# Reading a minibinder interface on a zinc-finger protein

How can a small helical protein grip a surface that mixes oily side chains with charged ones? Nonpolar groups gain from being buried, while charges pay a price for leaving water unless they find a partner. The target here, a transcription factor zinc-finger domain-containing protein from Betaproteobacteria, presents both, with a largely nonpolar patch of strands bordered by acidic residues.

Target sequence: MNPNLKCSCAGRAAMQPVALAEALLGVQCGDCHGMVMAMDDWRAWKSADPERVPHAVDDEVIEVFDIAAVRHCPECDRLMQRLRVSAGPDFRIDRCVACQNLWFDAGEWRAIVSRGLAGRLDELLSDGYQRRLQTEEVREARLVALRRRYGDDCIDELDRIRAWLDTQPHRDELLALLRAD

The binder has 71 residues and meets this site with two helices.

Starting design: SPDERREVSLERRIALTDQYIAGLQAKIAASGGRDEKAKRELRGWQRVREDLLRRLRVTRRRVARERRRRQ

Predicted complex (target, then binder):
């Protein structure tokens, strides 16, 4: 990553060094407060002293507003890949596949740290992890749609019946009996 | 190679660290030497810089050794 980057925001401000953690630097825009960090720097930082990686903060609530703008990499100007942080509605972070730089909108790095994800960026960025988050998001959307269609009380009762059936040694036979006239 | 990629990463990190240290030094100077928090942070990042330099020297020796083995 070029230490003299200019931000891809409208002002194109020169980005300045910022401490993301002990012994971990990136650069930050003074105008939009977006941050850039090189994944190779993160890998070296984590491997050098894994104990200094911040832990999750259970009591801290950090509100982050996702800026749903298309992001271009400040270094190479390619479109950045948006990556899920969780399976539900949440902010997303951006990655330049060519440069392997990560972009964090204002407040997003602090939220990642508070959730205990600062040491798990390699896992978060993996295709397998991203696919699992997407699959769970689809599943959650279906559950929301079911509750909207049938009402919460109905779905709660259905869930209780399913839980009960899962404990029964003759589950499939009981399902057949329920369908019978 | 893995060592050549590490060398590049260390050089970038040292360059960023030098810029950050210069910023802290300017902040301390603007305060007339009274910004004790910035002074503590400066000492911490100076130690980080020295560690990065040690790692770079080791990495450069490995890269040089690997290049000699290929010749």
């Amino acid at each position: 990553m070029n230490p003299n980057l200019k931000c891809s925001c409208a002002g194109r401000a020169a980005m300045q060094p910022v401490a993301l953690a002990e012994a971990l630097l990136g650069v930050q825009c003074g105008d939009c407060h977006g941050m850039v960090m090189a994944m190779d720097d993160w890998r070296a930082w984590k491997s050098a002293d894994p104990e200094r990686v911040p832990h999750a903060v259970d009591d801290e609530v950090i509100e982050v507003f996702d800026i749903a703008a298309v992001r271009h990499c400040p270094e190479c100007d390619r479109l950045m890949q948006r990556l899920r942080v969780s399976a539900g509605p949440d902010f997303r972070i951006d990655r330049c596949v060519a440069c392997q730089n990560l972009w964090f909108d204002a407040g997003e790095w602090r939220a990642i740290v508070s959730r205990g994800l600062a040491g798990r960026l390699d896992e978060l960025l993996s295709d397998g992890y991203q696919r699992r988050l997407q699959t769970e998001e689809v599943r959650e959307a279906r559950l929301v749609a079911l509750r909207r269609r049938y009402g919460d009380d109905c779905i709660d009762e259905l869930d209780r019946i399913r839980a009960w059936l899962d404990t029964q040694p003759h589950r499939d036979e009981l399902l057949a009996l329920l369908r019978a006239d | 190679s893995p060592d050549e990629r590490r060398e590049v990463s260390l050089e970038r990190r040292i360059a960023l660290t030098d810029q950050y240290i210069a910023g802290l030094q300017a902040k301390i100077a603007a305060s007339g030497g009274r910004d004790e928090k910035a002074k503590r942070e400066l000492r911490g990042w100076q130690r980080v810089r020295e560690d990065l330099l040690r790692r770079l020297r080791v990495t450069r020796r490995r890269v040089a050794r690997e290049r000699r083995r290929r010749q």

All the structures and binding effects described here are computed by a model, and none is measured at the bench. Each round makes one mutation in the running best, which at first is the starting design.

## Round 1: R12I

What happens when Arg12, on the binder's first helix, becomes a branched, nonpolar isoleucine?

Prediction: R12I is predicted to diminish binding sharply. Arg12 lies against target Met1 and forms a salt bridge with target Asp41, whereas the variant has no reliable placement on the target. Isoleucine offers neither the reach nor the charge of arginine, and either loss could matter.

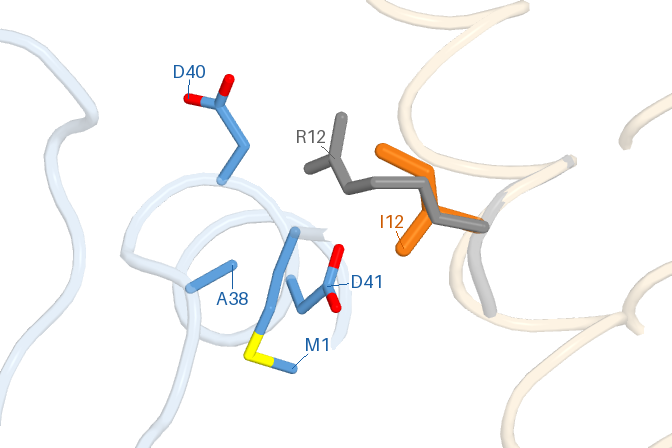
R12I overlaid on the earlier pose, with the old side chain gray, the new one orange and target Met1, Ala38, Asp40 and Asp41 blue. The close-ups each come from a single predicted structure, whose polar contacts are dashed; the discussion ignores those that don't recur across predictions.

## Round 2: L16E

How does the binder fare with glutamate in place of Leu16, one turn further along?

Prediction: The variant is predicted to bind far more weakly. Leu16 nestles against target Pro3 and Leu25, and with glutamate there the model cannot settle on a complex. The likely reason is the cost of pressing a charge against nonpolar neighbours.

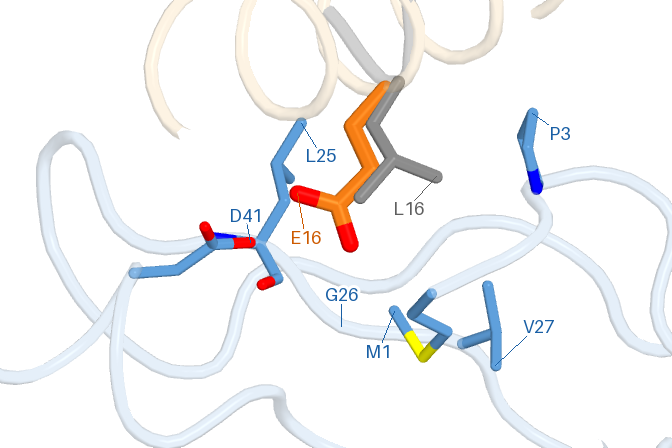
L16E overlaid on the earlier pose, near target Pro3, Leu25, Val27 and Asp41.

## Round 3: R12E

What follows from reversing the charge at binder position 12?

Prediction: This mutation is predicted to diminish binding greatly. No dependable arrangement replaces the one in which Arg12 meets target Met1 and Asp41. Glutamate would probably repel that aspartate, although the isoleucine result suggests that losing arginine is damaging enough by itself.

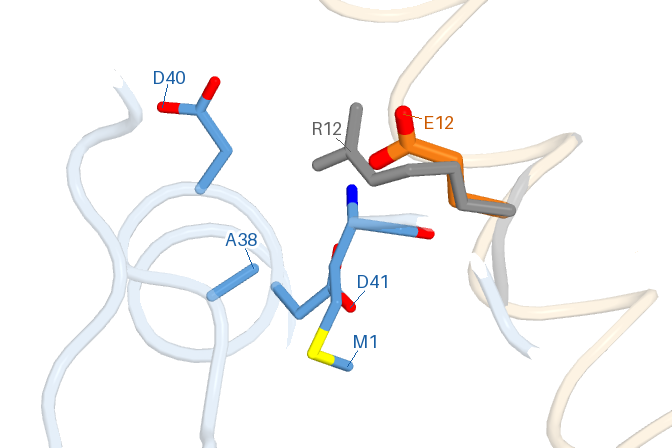
R12E overlaid on the earlier pose, beside target Met1, Asp40 and Asp41.

## Round 4: R13L

And if the neighbouring binder residue, Arg13, becomes leucine?

Prediction: Binding is predicted to stay about the same, so the starting design remains the running best. Arg13 touches target Asp41 without a salt bridge, while Leu13 meets target Val18 in a different binding arrangement. A new nonpolar contact may offset what is lost, but the changed pose blurs the comparison.

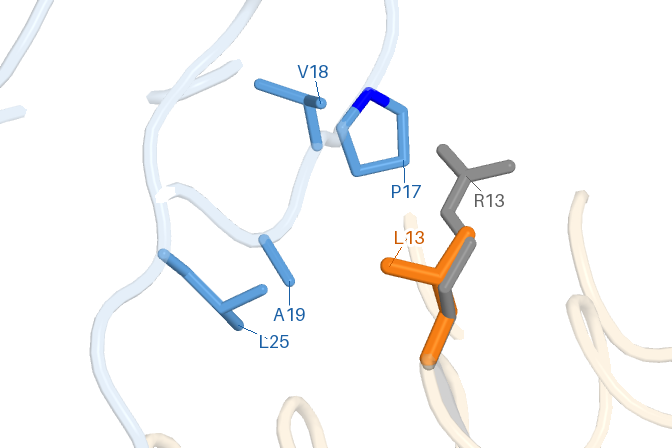
R13L with the old binder overlaid on the new pose, near target Pro17, Val18, Ala19 and Leu25.

## Round 5: Y20T

What does a small threonine do in place of Tyr20 on the binder's first helix?

Prediction: Y20T is predicted to bind much more weakly. The tyrosine spreads across target Pro17, Val18, Ala19 and Leu25, and the variant finds no convincing position. Threonine keeps a hydroxyl but probably cannot cover this nonpolar patch, and it is also less comfortable in a helix.

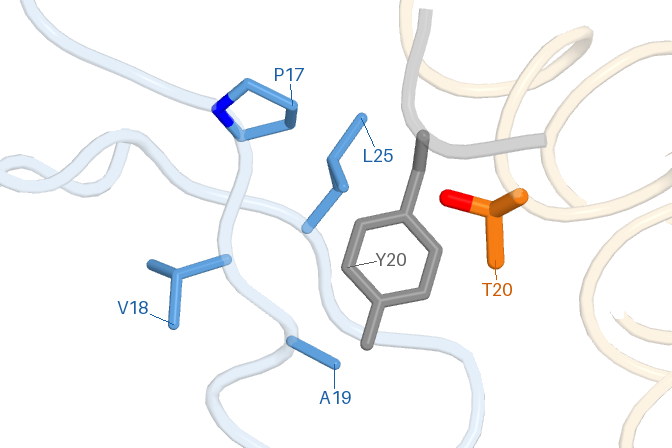
Y20T beside target Pro17, Val18, Ala19 and Leu25.

## Round 6: Q19Y

Next door, how does exchanging binder Gln19 for tyrosine affect binding?

Prediction: The exchange is predicted to diminish binding severely. Gln19 hydrogen-bonds to target Asn4 and rests against target Pro17, while Tyr19 keeps no lasting contact. The binder shifts, separating its Ser9 and Arg12 from target Asp41 and its Tyr20 from target Val18. A rigid ring may not fit where the flexible amide does.

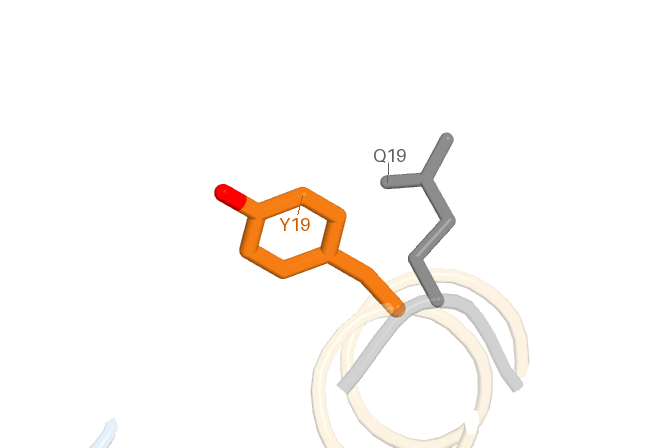
Q19Y with the old binder overlaid on the new pose and no target residue near enough to draw.

## Round 7: L16F

What if binder Leu16 becomes an aromatic phenylalanine?

Prediction: L16F is predicted to boost binding greatly, and it becomes the running best. Where leucine touches target Pro3 and Leu25, the ring reaches target Pro17, Leu25 and Val27, plausibly filling the nonpolar surface better.

The binder also moves. Its Ser9 trades a hydrogen bond with target Asp41 for one with target Glu75, its Arg12 leaves target Met1 and Asp41 for Leu5, and its Arg5 meets target Cys76. These rearrangements may contribute to the gain.

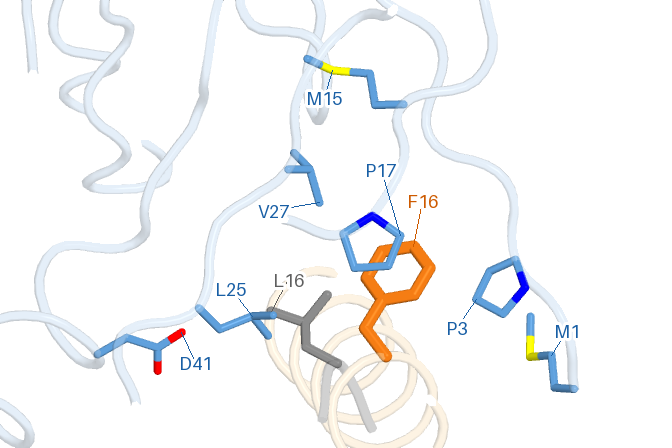
L16F among target Pro3, Met15, Pro17, Leu25 and Val27.

## Round 8: F16Y

What does adding a hydroxyl to the binder's Phe16 ring do?

Prediction: F16Y is predicted to leave binding essentially unchanged, and phenylalanine stays. Tyrosine keeps the contacts with target Pro17, Leu25 and Val27 and adds a hydrogen bond to target Asn4. That bond may only repay the cost of taking the hydroxyl out of water.

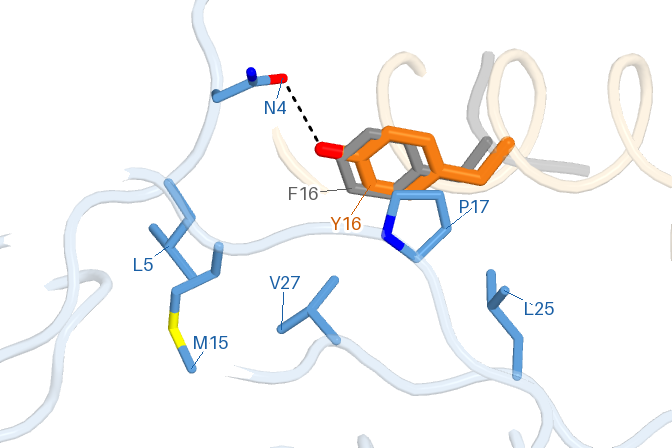
F16Y near target Asn4, Pro17, Leu25 and Val27.

## Round 9: R55H

On the binder's second helix, how does histidine compare with Arg55?

Prediction: With histidine, the design is predicted to bind far more weakly. In the running best, Arg55 lies along target Asp40 and forms a salt bridge with target Asp41. His55 has no persistent partner, and the binder shifts away from its contacts with target Leu5, Glu75 and Cys76. Shorter and mostly neutral, histidine seems poorly suited to this acidic spot.

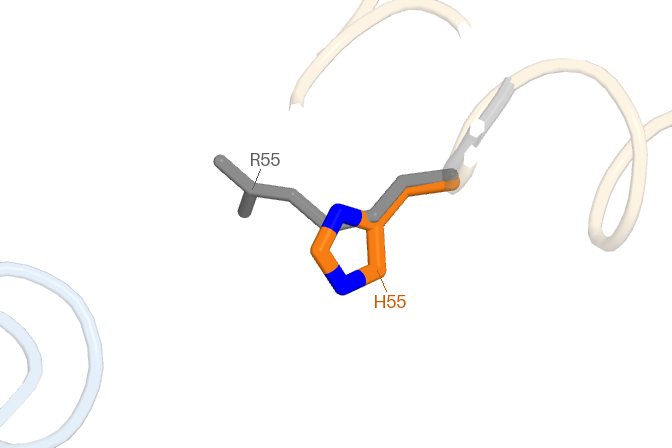
R55H with the old binder overlaid on the new pose and no target residue within drawing range.

## Round 10: R13E

What happens when binder Arg13 becomes glutamate?

Prediction: The reversal is predicted to diminish binding steeply. In the running best, Arg13 touches target Leu25 and now forms a salt bridge with target Asp41, whereas the variant cannot be placed with confidence. Leucine is tolerated here in the starting design, so the harm may come from charge repulsion, from a greater reliance on arginine after L16F, or both.

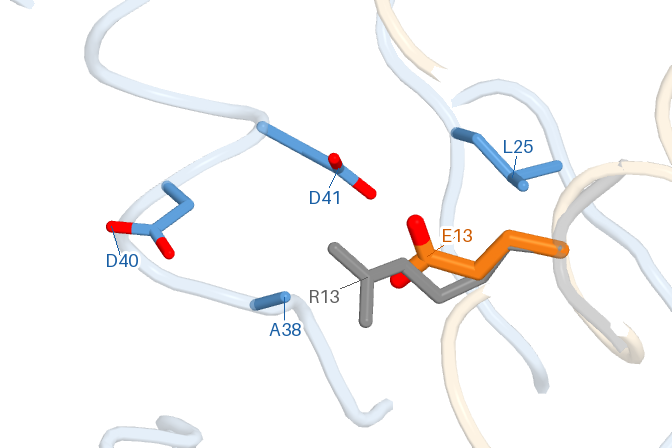
R13E overlaid on the earlier pose, near target Leu25, Ala38, Asp40 and Asp41.

## Round 11: V48Y

How does the design respond when Val48, on its second helix, grows into tyrosine?

Prediction: V48Y is predicted to bind much more weakly. Valine sits against Ala23 in a target loop, and tyrosine yields no trustworthy complex. There may simply be too little room for a ring.

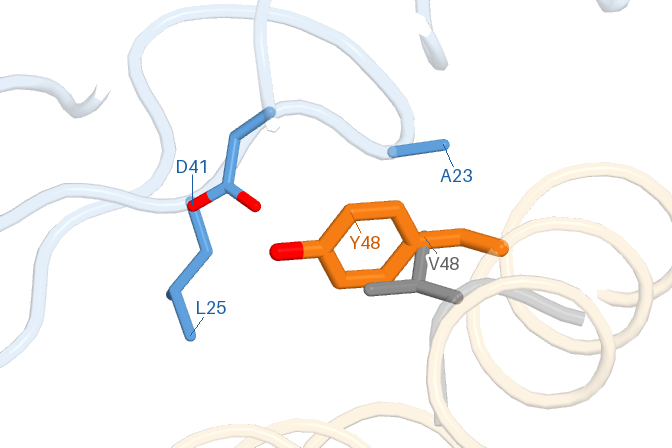
V48Y beside target Ala23, Leu25 and Asp41.

## Round 12: V48L

What about leucine, just one carbon larger than the binder's Val48?

Prediction: Leucine is also predicted to diminish binding sharply. It keeps target Ala23 and reaches target Leu25, but the binder moves. The first helix gains contacts with target Met1 and Pro3, including hydrogen bonds to their backbone, while losing those with target Leu5, Glu75 and Cys76. Both mutations at this position suggest that extra bulk disturbs the wider fit.

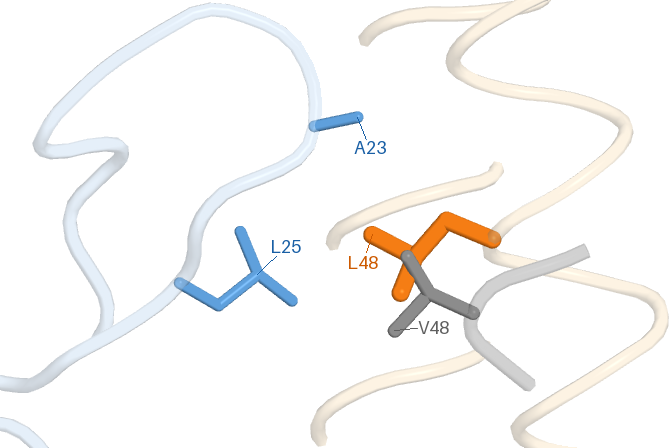
V48L beside target Ala23 and Leu25.

## Round 13: T17I

Back on the binder's first helix, what comes of turning Thr17 into isoleucine?

Prediction: T17I is predicted to bind more weakly. Threonine only grazes target Leu25, and isoleucine engages it more fully. The binder shifts, making new contacts with target Asn4, Val18 and Glu22 but giving up those with target Leu5, Glu75 and Cys76. The local gain apparently fails to cover the losses elsewhere.

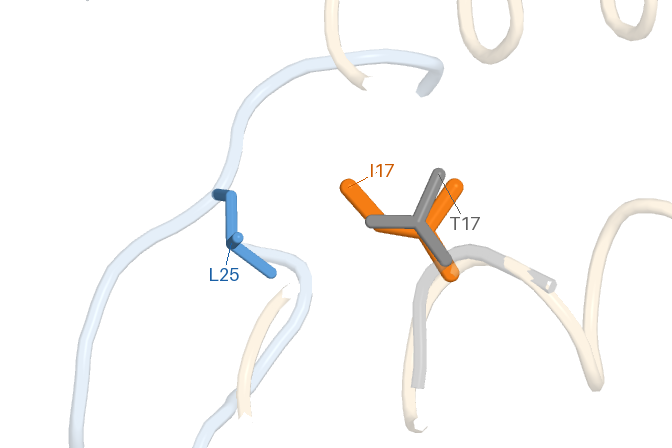
T17I with the old binder overlaid on the new pose, next to target Leu25.

## Round 14: E11G

What is the effect of replacing Glu11, in the same binder helix, with glycine?

Prediction: E11G is predicted to diminish binding greatly. Glu11 merely brushes target Met1, and glycine makes no stable contact, so the local contacts do not explain the result. Glycine may loosen the helix. The shifted binder picks up contacts with target Asn4, Gln16 and Val18 and loses those with target Leu5, Glu75 and Cys76.

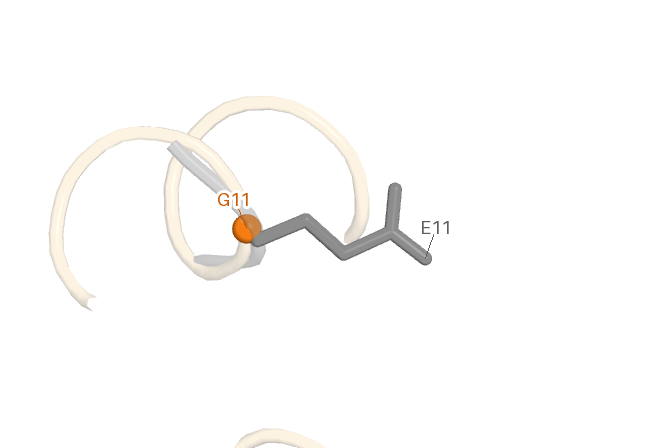
E11G with the old binder overlaid on the new pose and no target residue close enough to show.

## Round 15: W45F

How does phenylalanine compare with Trp45 on the binder's second helix?

Prediction: W45F is predicted to bind more tightly, and the mutation is kept. Both rings touch target Ala19, Ala23, Leu24 and Leu25. Elsewhere, binder Ala15 and Phe16 gain target Pro3, and binder Arg13 gains target Ala38. Binder Arg13 and Phe16 release target Leu25, and binder Arg5 leaves target Cys76. The smaller ring may let its neighbours settle better, though the contacts give no clear cause.

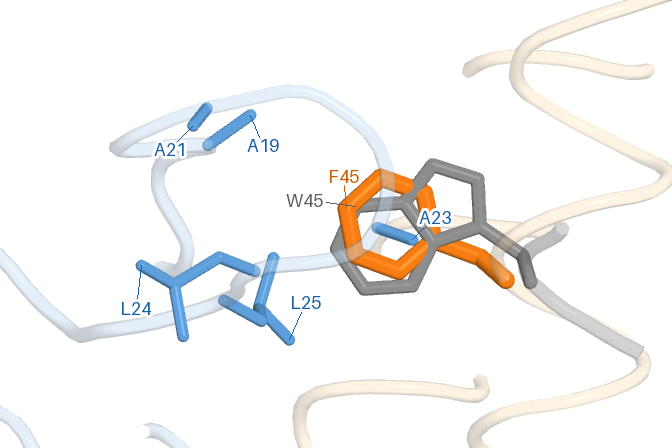
W45F among target Ala19, Ala21, Ala23, Leu24 and Leu25.

## What this target wants from a binder

The best design overall is L16F/W45F, which has a confidently modelled interface and is predicted to bind far more tightly than the start.

Final design: SPDERREVSLERRIAFTDQYIAGLQAKIAASGGRDEKAKRELRGFQRVREDLLRRLRVTRRRVARERRRRQ

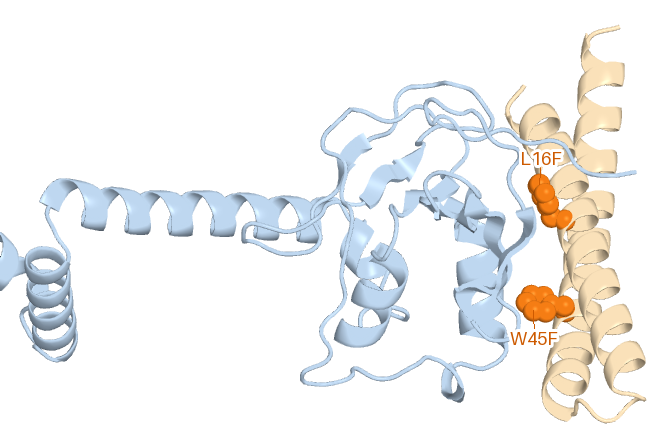
The final complex, with the target pale blue, the binder pale orange and the side chains changed by L16F/W45F as orange spheres.

The predictions favor aromatic rings over the target's nonpolar patch. Binder Phe16 covers target Pro3, Leu5, Pro17 and Val27, and tyrosine serves about equally well in the Trp45 background. Binder Tyr20 spans the strand surface, while phenylalanine is preferred to tryptophan at position 45. Beside these rings, the binder does best with a compact Val48 against target Ala23 and a flexible Gln19, which now hydrogen-bonds to target Gln16.

At the acidic border, the predictions favor long, positive side chains. In the final design, binder Arg13 and Arg55 pair with target Asp41, and binder Arg12 pairs with target Glu75, which also accepts a hydrogen bond from binder Ser9. Binder Arg5 sits near the like charge of target Arg78, a possible liability that no round tests.

The modelled results argue against glutamate at binder positions 12, 13 and 16, shrinking Tyr20, extra bulk at 17, 19 or 48, and glycine at 11. They also show that an added contact need not improve predicted binding, so each side chain is best judged by how the whole binder sits around it.